The target was a DinB-like domain-containing protein from Mongoliitalea, and the sequence used here may be only one domain of it. Members of this family are typically small helical bundles. The binder was a 72-residue minibinder. No binding was measured: every structure, contact and outcome below came from computation alone.

Target sequence: MNASMMPSTGEYHPYYQSYLENIAEKDVHALIVDQIEEVRSIFKDKHEAWAETPYAVGKWTPKELLAHITDTDRVMAFRAFCFARGEEASLPGFDQDVYIANGQFNQFSIESLIEDFAANRKAIAALLQTITQEQFLLTGTANDNKVSVRALIAIIPGHAAHHLTILRERYH

The site ran along a helical stretch near the target's start (T9, G10, P14, Y15, Q17, S18, Y19, E21) and the loop residues Y12 and H13 beside it. It continued over loops holding Y55, K59, W60 and F94 to D97, a strand and loop around N143 to N145, and helix positions H68, H159, H162, H163, I166 and R170. It therefore mixed aromatic rings, histidines and charges of both signs.

Starting binder sequence: MTRTEKLREFLLANYKNLSLAEQIELLEGLDEELQEVVYATVGEILRDEPHDRQFAPPSGINIADIIEYIQA

Predicted starting complex, target first:
């Protein structure tokens, strides 16, 4: 049996605890791929204007929220493969608000943003086929916090699940 | 108050006002039993919040003093 893809406490910062609870008892590897169709379903038949409208003042638009998921996927996957390769340098954090503000994502179509998300998720799924069971347990330092490879991988679908729930429940 | 009660009370009142560095300092300064309380309590805090999580700027709280008080 392969090592569990669900990390233990101590393998990640408590900030991520609720994301991991979102995917408890689920297959992390399957979710990485399955969420592609979940995103397509949420945006199916949606007008571009809907995707450019926040649900309240000061909130992101659906396009910005999807782009944030993709940004986070990239950062977590980068950290994961670096630590799987034995990276000893402390890797930086990122400011999600600055990235969304500078990304200007509302000018791109729903289709383009979904394709970016989907292509990145497919690349992550392929990456996982090149990481050994032992390597999933390796750790590194990111944003001044110790984190395991498997924790970074599990955070990808857990973080997305959090935001996909927001999309379904608050953006009408 | 028990150590657990002191820690939960501090987290419920302050967690969202702590910077990332302060959160890390707190977690790493606590013994293993209390670290589990941090995970459980932070999970509770963030589960019940509207979902725009951001790290605060430095609060000015002396985390070492808090750790000493909690573990006393």
């Amino acid at each position: 049996m392969n090592a569990s893809m669900m990390p233990s406490t101590g393998e990640y910062h408590p900030y991520y605890q609720s994301y991991l609870e979102n995917i408890a008892e689920k297959d992390v590897h399957a979710l990485i791929v399955d969420q592609i169709e979940e995103v397509r379903s949420i945006f199916k038949d949606k007008h571009e204007a809907w995707a450019e409208t926040p649900y309240a003042v000061g909130k992101w638009t659906p396009k910005e929220l999807l782009a944030h998921i993709t940004d986070t996927d990239r950062v977590m996957a980068f950290r994961a493969f670096c630590f799987a390769r034995g990276e000893e340098a402390s890797l930086p954090g990122f400011d999600q608000d600055v990235y969304i503000a500078n990304g200007q994502f509302n000018q791109f179509s729903i289709e383009s943003l979904i394709e970016d998300f989907a292509a990145n998720r497919k690349a992550i799924a392929a990456l996982l086929q090149t990481i050994t069971q032992e390597q999933f347990l390796l750790t590194g330092t990111a944003n001044d916090n110790k984190v395991s490879v498997r924790a970074l991988i599990a955070i990808i679908p857990g973080h997305a699940a959090h935001h996909l729930t927001i999309l379904r429940e608050r953006y009408h | 108050m028990t150590r657990t009660e002191k820690l939960r009370e501090f987290l419920l009142a302050n967690y969202k006002n702590l910077s990332l560095a302060e959160q890390i300092e707190l977690l790493e300064g606590l013994d293993e039993e209390l670290q589990e309380v941090v995970y459980a309590t932070v999970g509770e805090i963030l589960r019940d919040e509207p979902h725009d999580r951001q790290f605060a700027p430095p609060s000015g709280i002396n985390i070492a003093d808090i750790i000493e008080y909690i573990q006393a």

In the starting pose, binder helix 2 placed L20 on the target's N143, Q23 on H13 and L27 on P14. On helix 3, E36 hydrogen-bonded to T9, V38 and V42 lay against P14, and Y39 packed among T9, Y12, P14 and Q17 while its side chain bonded to the backbone of G10 and Y12. Further along, L46 met Y15 and R47 formed a salt bridge with E21. In the loop that followed, R53 and F55 packed against Y15, and Q54 hydrogen-bonded to D97. This was the first working design.

Trial 1 made three changes on binder helix 3: V38Q/Y39H/V42I. Together they were predicted to be strongly harmful, and the working design stayed as it was. All three old residues had touched P14, and Y39 had also held the backbone of G10 and Y12. The variant had no reliable predicted placement, so its new contacts could not be read. One likely factor was V38Q, which set a polar side chain against a proline.

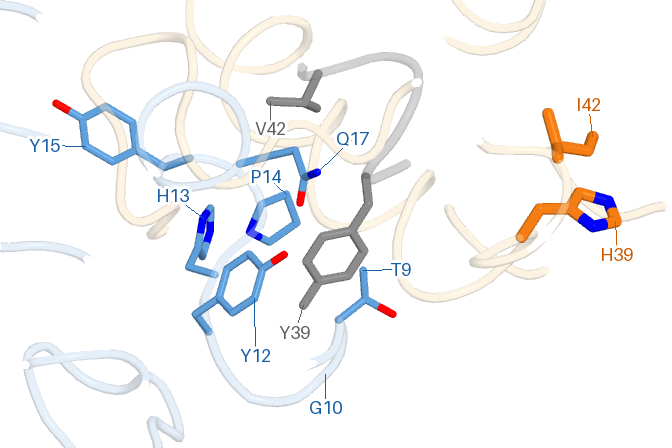
Y39H and V42I near the target's T9, Y12, P14 and Q17, with the variant laid onto the earlier pose; the old side chains are gray, the new ones orange and the target's residues blue. Dashes in these pictures mark polar contacts in a single prediction; the description keeps to bonds found in a majority of the models.

Trial 2 paired L27F on helix 2 with E36V on helix 3. The pair was predicted to be strongly harmful and was dropped. L27 had packed on P14, while E36 had both touched and hydrogen-bonded to T9. Again the model settled on no dependable pose. Valine's side chain cannot hydrogen-bond, so losing the link to T9 may have contributed, though the larger ring at 27 was not tested separately.

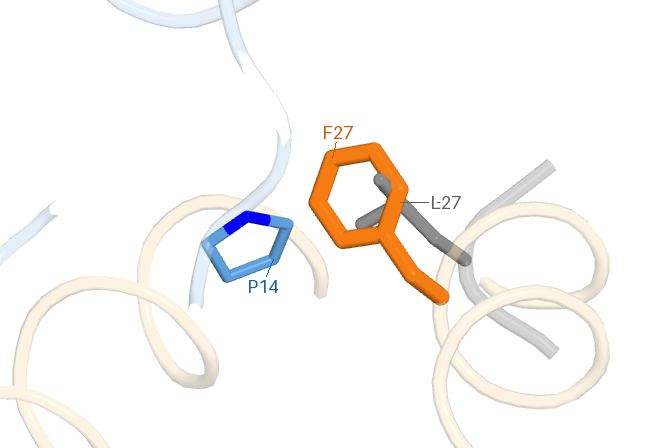
L27F beside the target's P14.

Trial 3 tested V38N/R47Q, both on helix 3. This too was predicted to be strongly harmful, leaving the working design unchanged. V38 had rested on P14, and R47 had paired with the target's E21. The variant's contacts could not be trusted, but glutamine carries no charge, so the salt bridge could not have survived. That loss probably mattered.

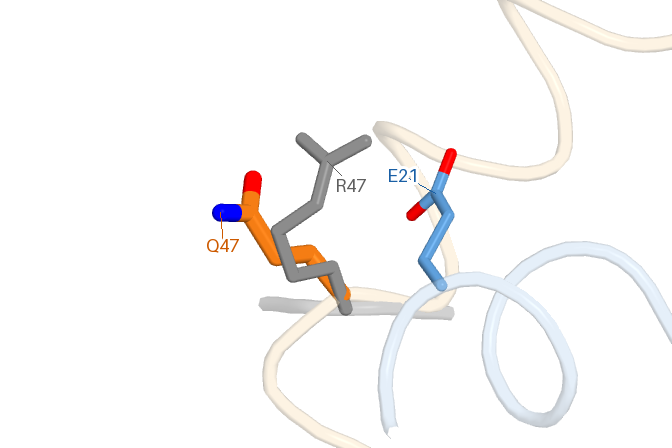
R47Q by the target's E21, with the variant laid onto the earlier pose.

Trial 4 changed two helix 2 residues, L20Q/Q23N. It was predicted to be harmless, about level with the working design, and was not carried forward. L20 had packed on N143; Q20 instead hydrogen-bonded to that residue's side chain and backbone. N23 kept only a light touch on H13, where Q23 had packed, while binder F55 gained contact with H13. The new polar bonds may have offset the lost packing.

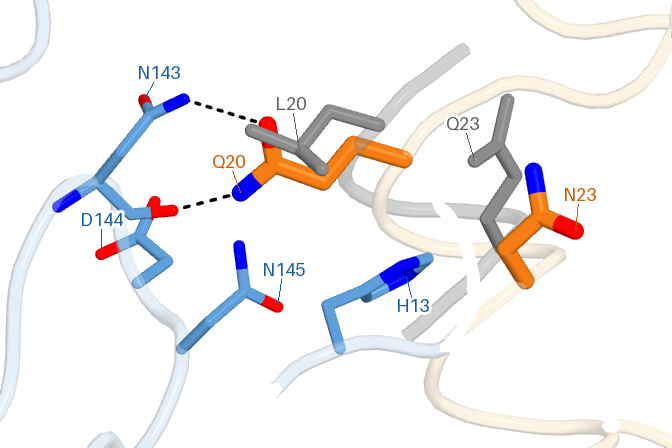
L20Q and Q23N near the target's H13, N143, D144 and N145.

Trial 5 combined L46M at the end of helix 3 with P50L and F55D in the loop. The set was predicted to be harmful, by a plain margin, and was rejected. M46 still packed on the target's Y15. L50 brushed several residues, among them Y55, K59 and R170, without settling firmly on any. D55 lost the hold that F55 had on Y15, perhaps because a small charged group is a poor partner for an aromatic ring.

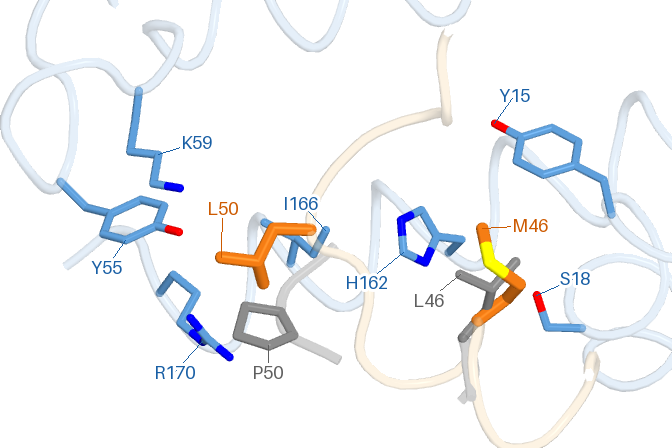
P50L and L46M near the target's Y15, Y55, K59, H162, I166 and R170.

Trial 6 joined L20I on helix 2 to R47M on helix 3. The prediction was strongly harmful, and neither change was kept. L20 had packed on N143 and R47 had bridged to E21. No clear pose emerged for the variant. Methionine, like the glutamine of trial 3, has no charge to offer E21, which is a plausible part of the cause; the effect of L20I alone remained unknown.

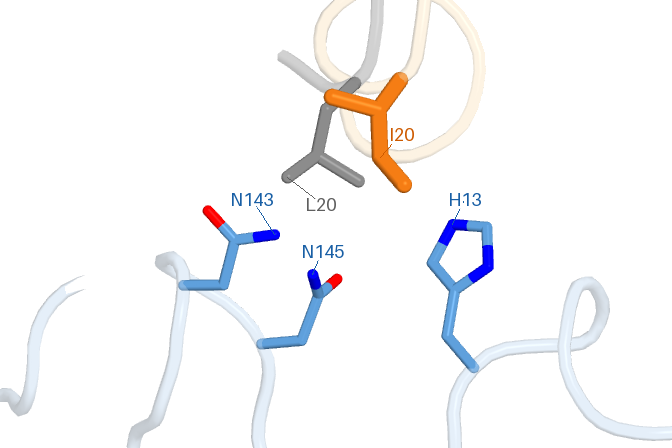
L20I near the target's H13, N143 and N145.

Trial 7 made the changes E36L/V42E/R53E. Together they were predicted to be strongly harmful, so the working design stood. E36 had bonded to T9, V42 had packed on P14 and R53 on Y15. The new arrangement could not be placed with any certainty. Leucine, like valine in trial 2, cannot replace the hydrogen bond to T9, which may explain some of the drop.

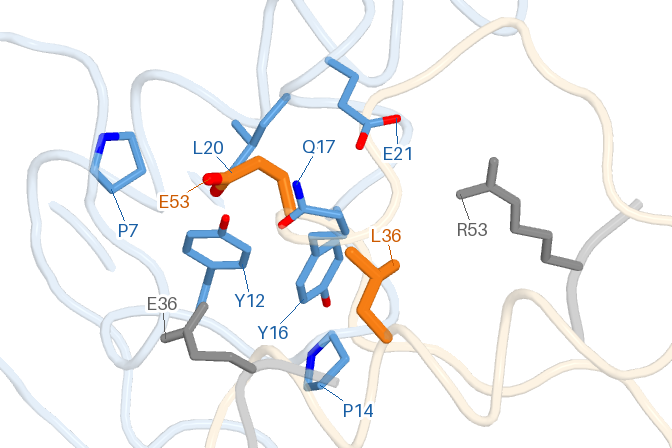
R53E and E36L near the target's P14, Q17, L20 and E21, with the variant laid onto the earlier pose.

Trial 8 put G43A on helix 3 together with P50D in the loop. The pair was predicted to be helpful, by a plain margin, and both changes entered the working design. G43 had only grazed Q17 and S18, whereas A43 packed on them. P50 had lightly touched R170; D50 formed salt bridges with K59 and R170, hydrogen-bonded to Y55 and packed on I166. The binder's H51 also gained a hydrogen bond to D97, and the backbone of D48 one to R170. Opposite charges at position 50 probably helped, though the share due to G43A was not isolated.

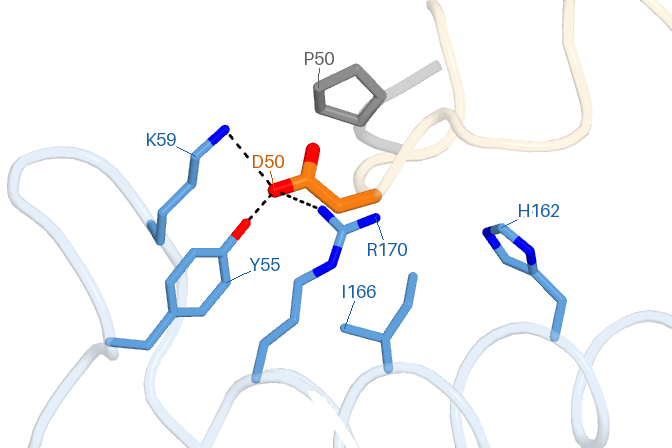
P50D near the target's Y55, K59, H162, I166 and R170, with the old binder laid onto the new pose.

Trial 9 tried Q23L/I24H on helix 2 with D52S in the loop. It was predicted to be strongly harmful, and the working design did not move. L23 still packed on H13 but lost the hydrogen bond Q23 had made there, and H24 kept only a faint touch on N145. D52 had hydrogen-bonded to Y19, H68, H159 and H163, with its backbone bonded to Q96; S52 merely grazed Y15 and Q96. The loss of that polar network was the likeliest reason.

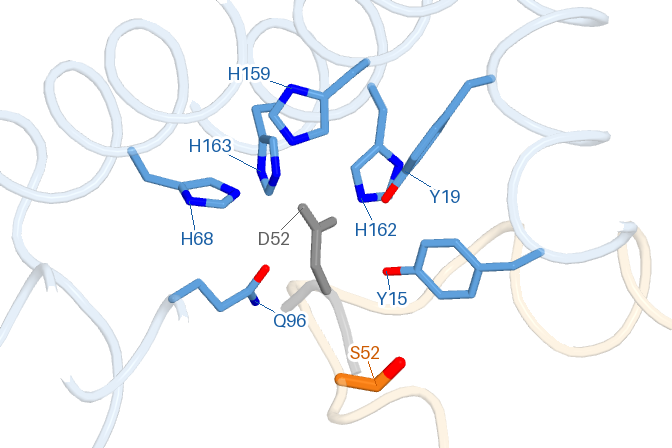
D52S near the target's Y19, H68, Q96, H159 and H163.

Trial 10 paired Q23M on helix 2 with L46I on helix 3. It was predicted to be strongly harmful, and neither change was adopted. M23 packed on H13 without the old hydrogen bond. I46 kept Y15 and added Y19, so its own contacts looked sound. Elsewhere, E36 let go of T9 and Y39 lost its bond to the backbone of G10. The lost polar contacts fit the result, but they do not show which change caused it.

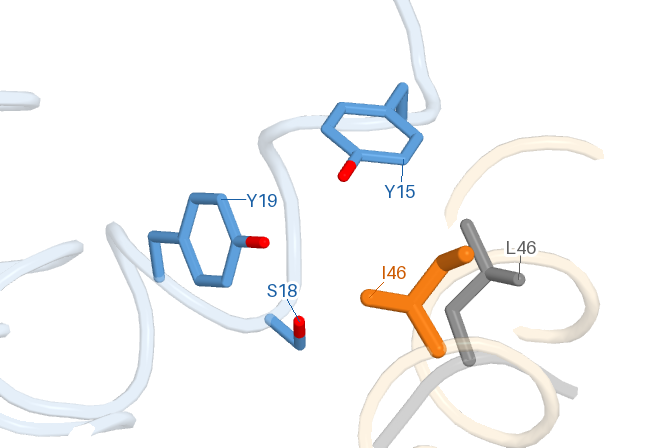
L46I near the target's Y15, S18 and Y19.

Trial 11 changed Y15L on helix 1, I24L on helix 2 and Y39F on helix 3. The three were predicted to be strongly harmful and went no further. Binder Y15 and I24 had made only light contacts, but Y39 was central, packing on four residues and bonding to the backbone of G10 and Y12. The variant's pose was too uncertain to compare. Phenylalanine keeps the ring but lacks the hydroxyl, so it could not have made those bonds.

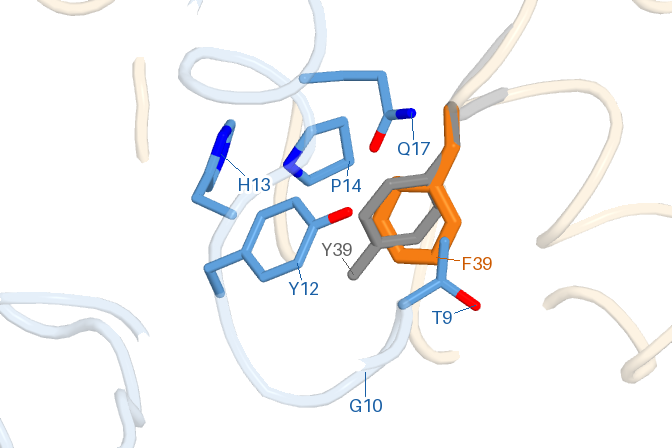
Y39F near the target's T9, G10, Y12, P14 and Q17, with the variant laid onto the earlier pose.

Trial 12 introduced Q23S/L46V/R53F. The set was predicted to be helpful, again plainly, and all three changes were carried forward. S23 kept the hydrogen bond to H13 while giving up the packing. V46 and F53 touched Y15 only lightly, and F53 lost a backbone bond to it. In exchange, V42 packed on Y15 and D52 on H68 and H159, though D50 lost I166. Serine's polarity suited H13, but the contacts do not single out the source of the gain.

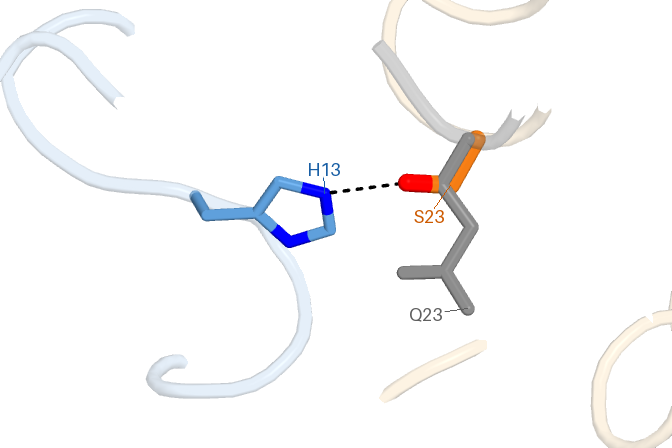
Q23S beside the target's H13.

Trial 13 tested Y15E/E36Q/D50E. It was predicted to be harmful, by a plain margin, and the working design remained in place. E15 kept a light touch on H13 but lost the target's Y15. Q36 still bonded to T9, and E50 kept its salt bridges with K59 and R170 and its bond to Y55. V46 even gained packing on Y15 and Y19, while H51 lost D97. The contacts do not account well for the decline.

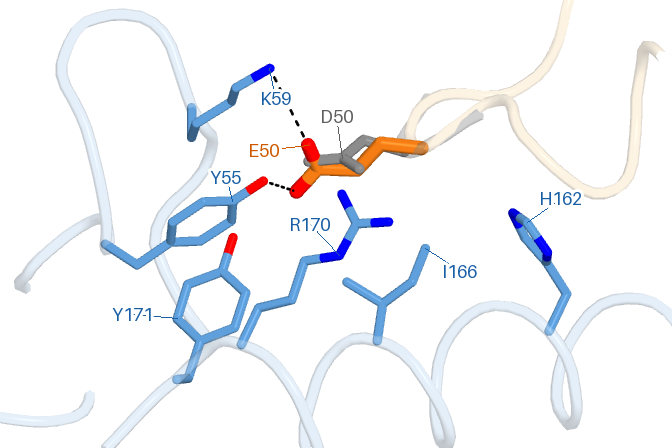
D50E near the target's Y55, K59, H162, I166 and R170.

Trial 14 combined L27H on helix 2 with N62D in a loop and I66L on helix 4. It was predicted to be helpful, by a plain margin, and all three joined the working design. H27 packed on P14 just as L27 had. Positions 62 and 66 had no steady target contact before or after. V46 now packed on Y15 and Y19, and H51 on K59, while V42 lost Y15, H51 lost D97 and D52 lost its packing on H68. This mixed exchange leaves the improvement largely unexplained.

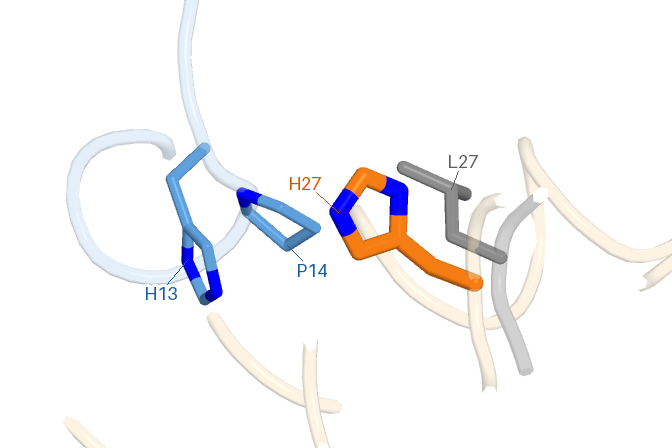
L27H near the target's H13 and P14.

Trial 15 made the changes A43P on helix 3 and E49D/D52N in the loop. It was predicted to be strongly harmful, and none was kept. P43 still packed on Q17 and S18 and reached E21, D49 kept its backbone bond to H162, and N52 held its hydrogen-bond partners. V46, however, lost Y15 and Y19, and F53 lost its backbone bond to Y15. Proline tends to disrupt a helix, which may have disturbed the residues beyond it.

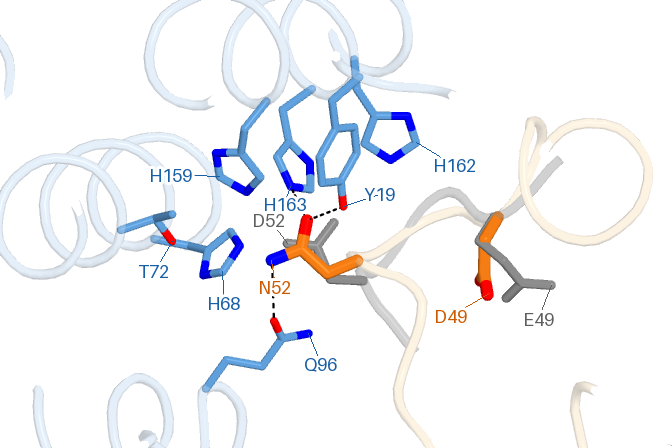
D52N and E49D near the target's Y19, H68, Q96, H159, H162 and H163.

The best design overall was therefore the one reached in trial 14. It differed from the start by L27H, Q23S, G43A, L46V, P50D, R53F, N62D and I66L, and was predicted to bind far better than the starting binder.

Final binder sequence: MTRTEKLREFLLANYKNLSLAESIELHEGLDEELQEVVYATVAEIVRDEDHDFQFAPPSGIDIADLIEYIQA

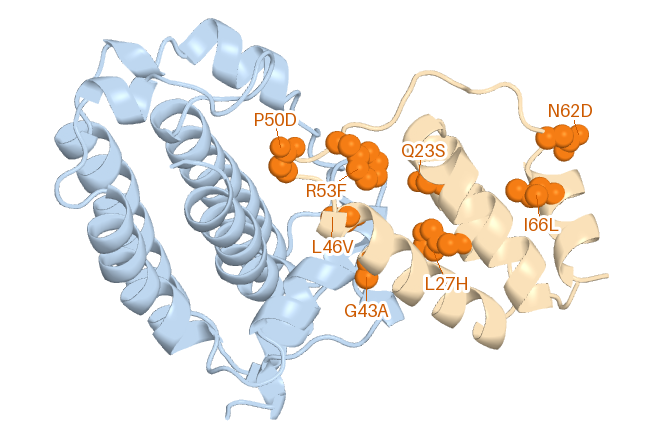
The whole final complex, with the target pale blue, the binder pale orange and the side chains that differ from the start shown as orange spheres.

The predictions favored a binder that met this target with a close-fitting helix 3 and a polar, partly acidic loop. On helix 3, Y39 looked worth keeping for both its ring and its hydroxyl, since trials with histidine or phenylalanine there fared badly. V38 and V42 gave P14 small greasy partners; polar or charged replacements appeared only in failing sets, although isoleucine at 42 did too. Position 36 seemed to need a hydrogen bond to T9, but glutamine kept that bond in a set that still declined. R47 answered E21, and both uncharged substitutes came in strongly harmful trials. Alanine suited position 43 against Q17 and S18, while proline there was a risk. Valine at 46 was in a helpful set; methionine and isoleucine were not.

On helix 2, position 23 favored a small polar residue facing H13: serine came with a gain and asparagine with no change, whereas leucine and methionine came with large losses. Position 27 accepted histidine against P14, and position 20 tolerated glutamine beside N143. In the loop, an acid at 50 matched K59 and R170, with aspartate the better supported choice, and D52 served the tyrosine and histidine cluster. Aromatic residues at 53 and 55 suited Y15, where acidic ones came with losses. Because every trial changed several residues at once, these remain predicted preferences, not proven rules for single positions.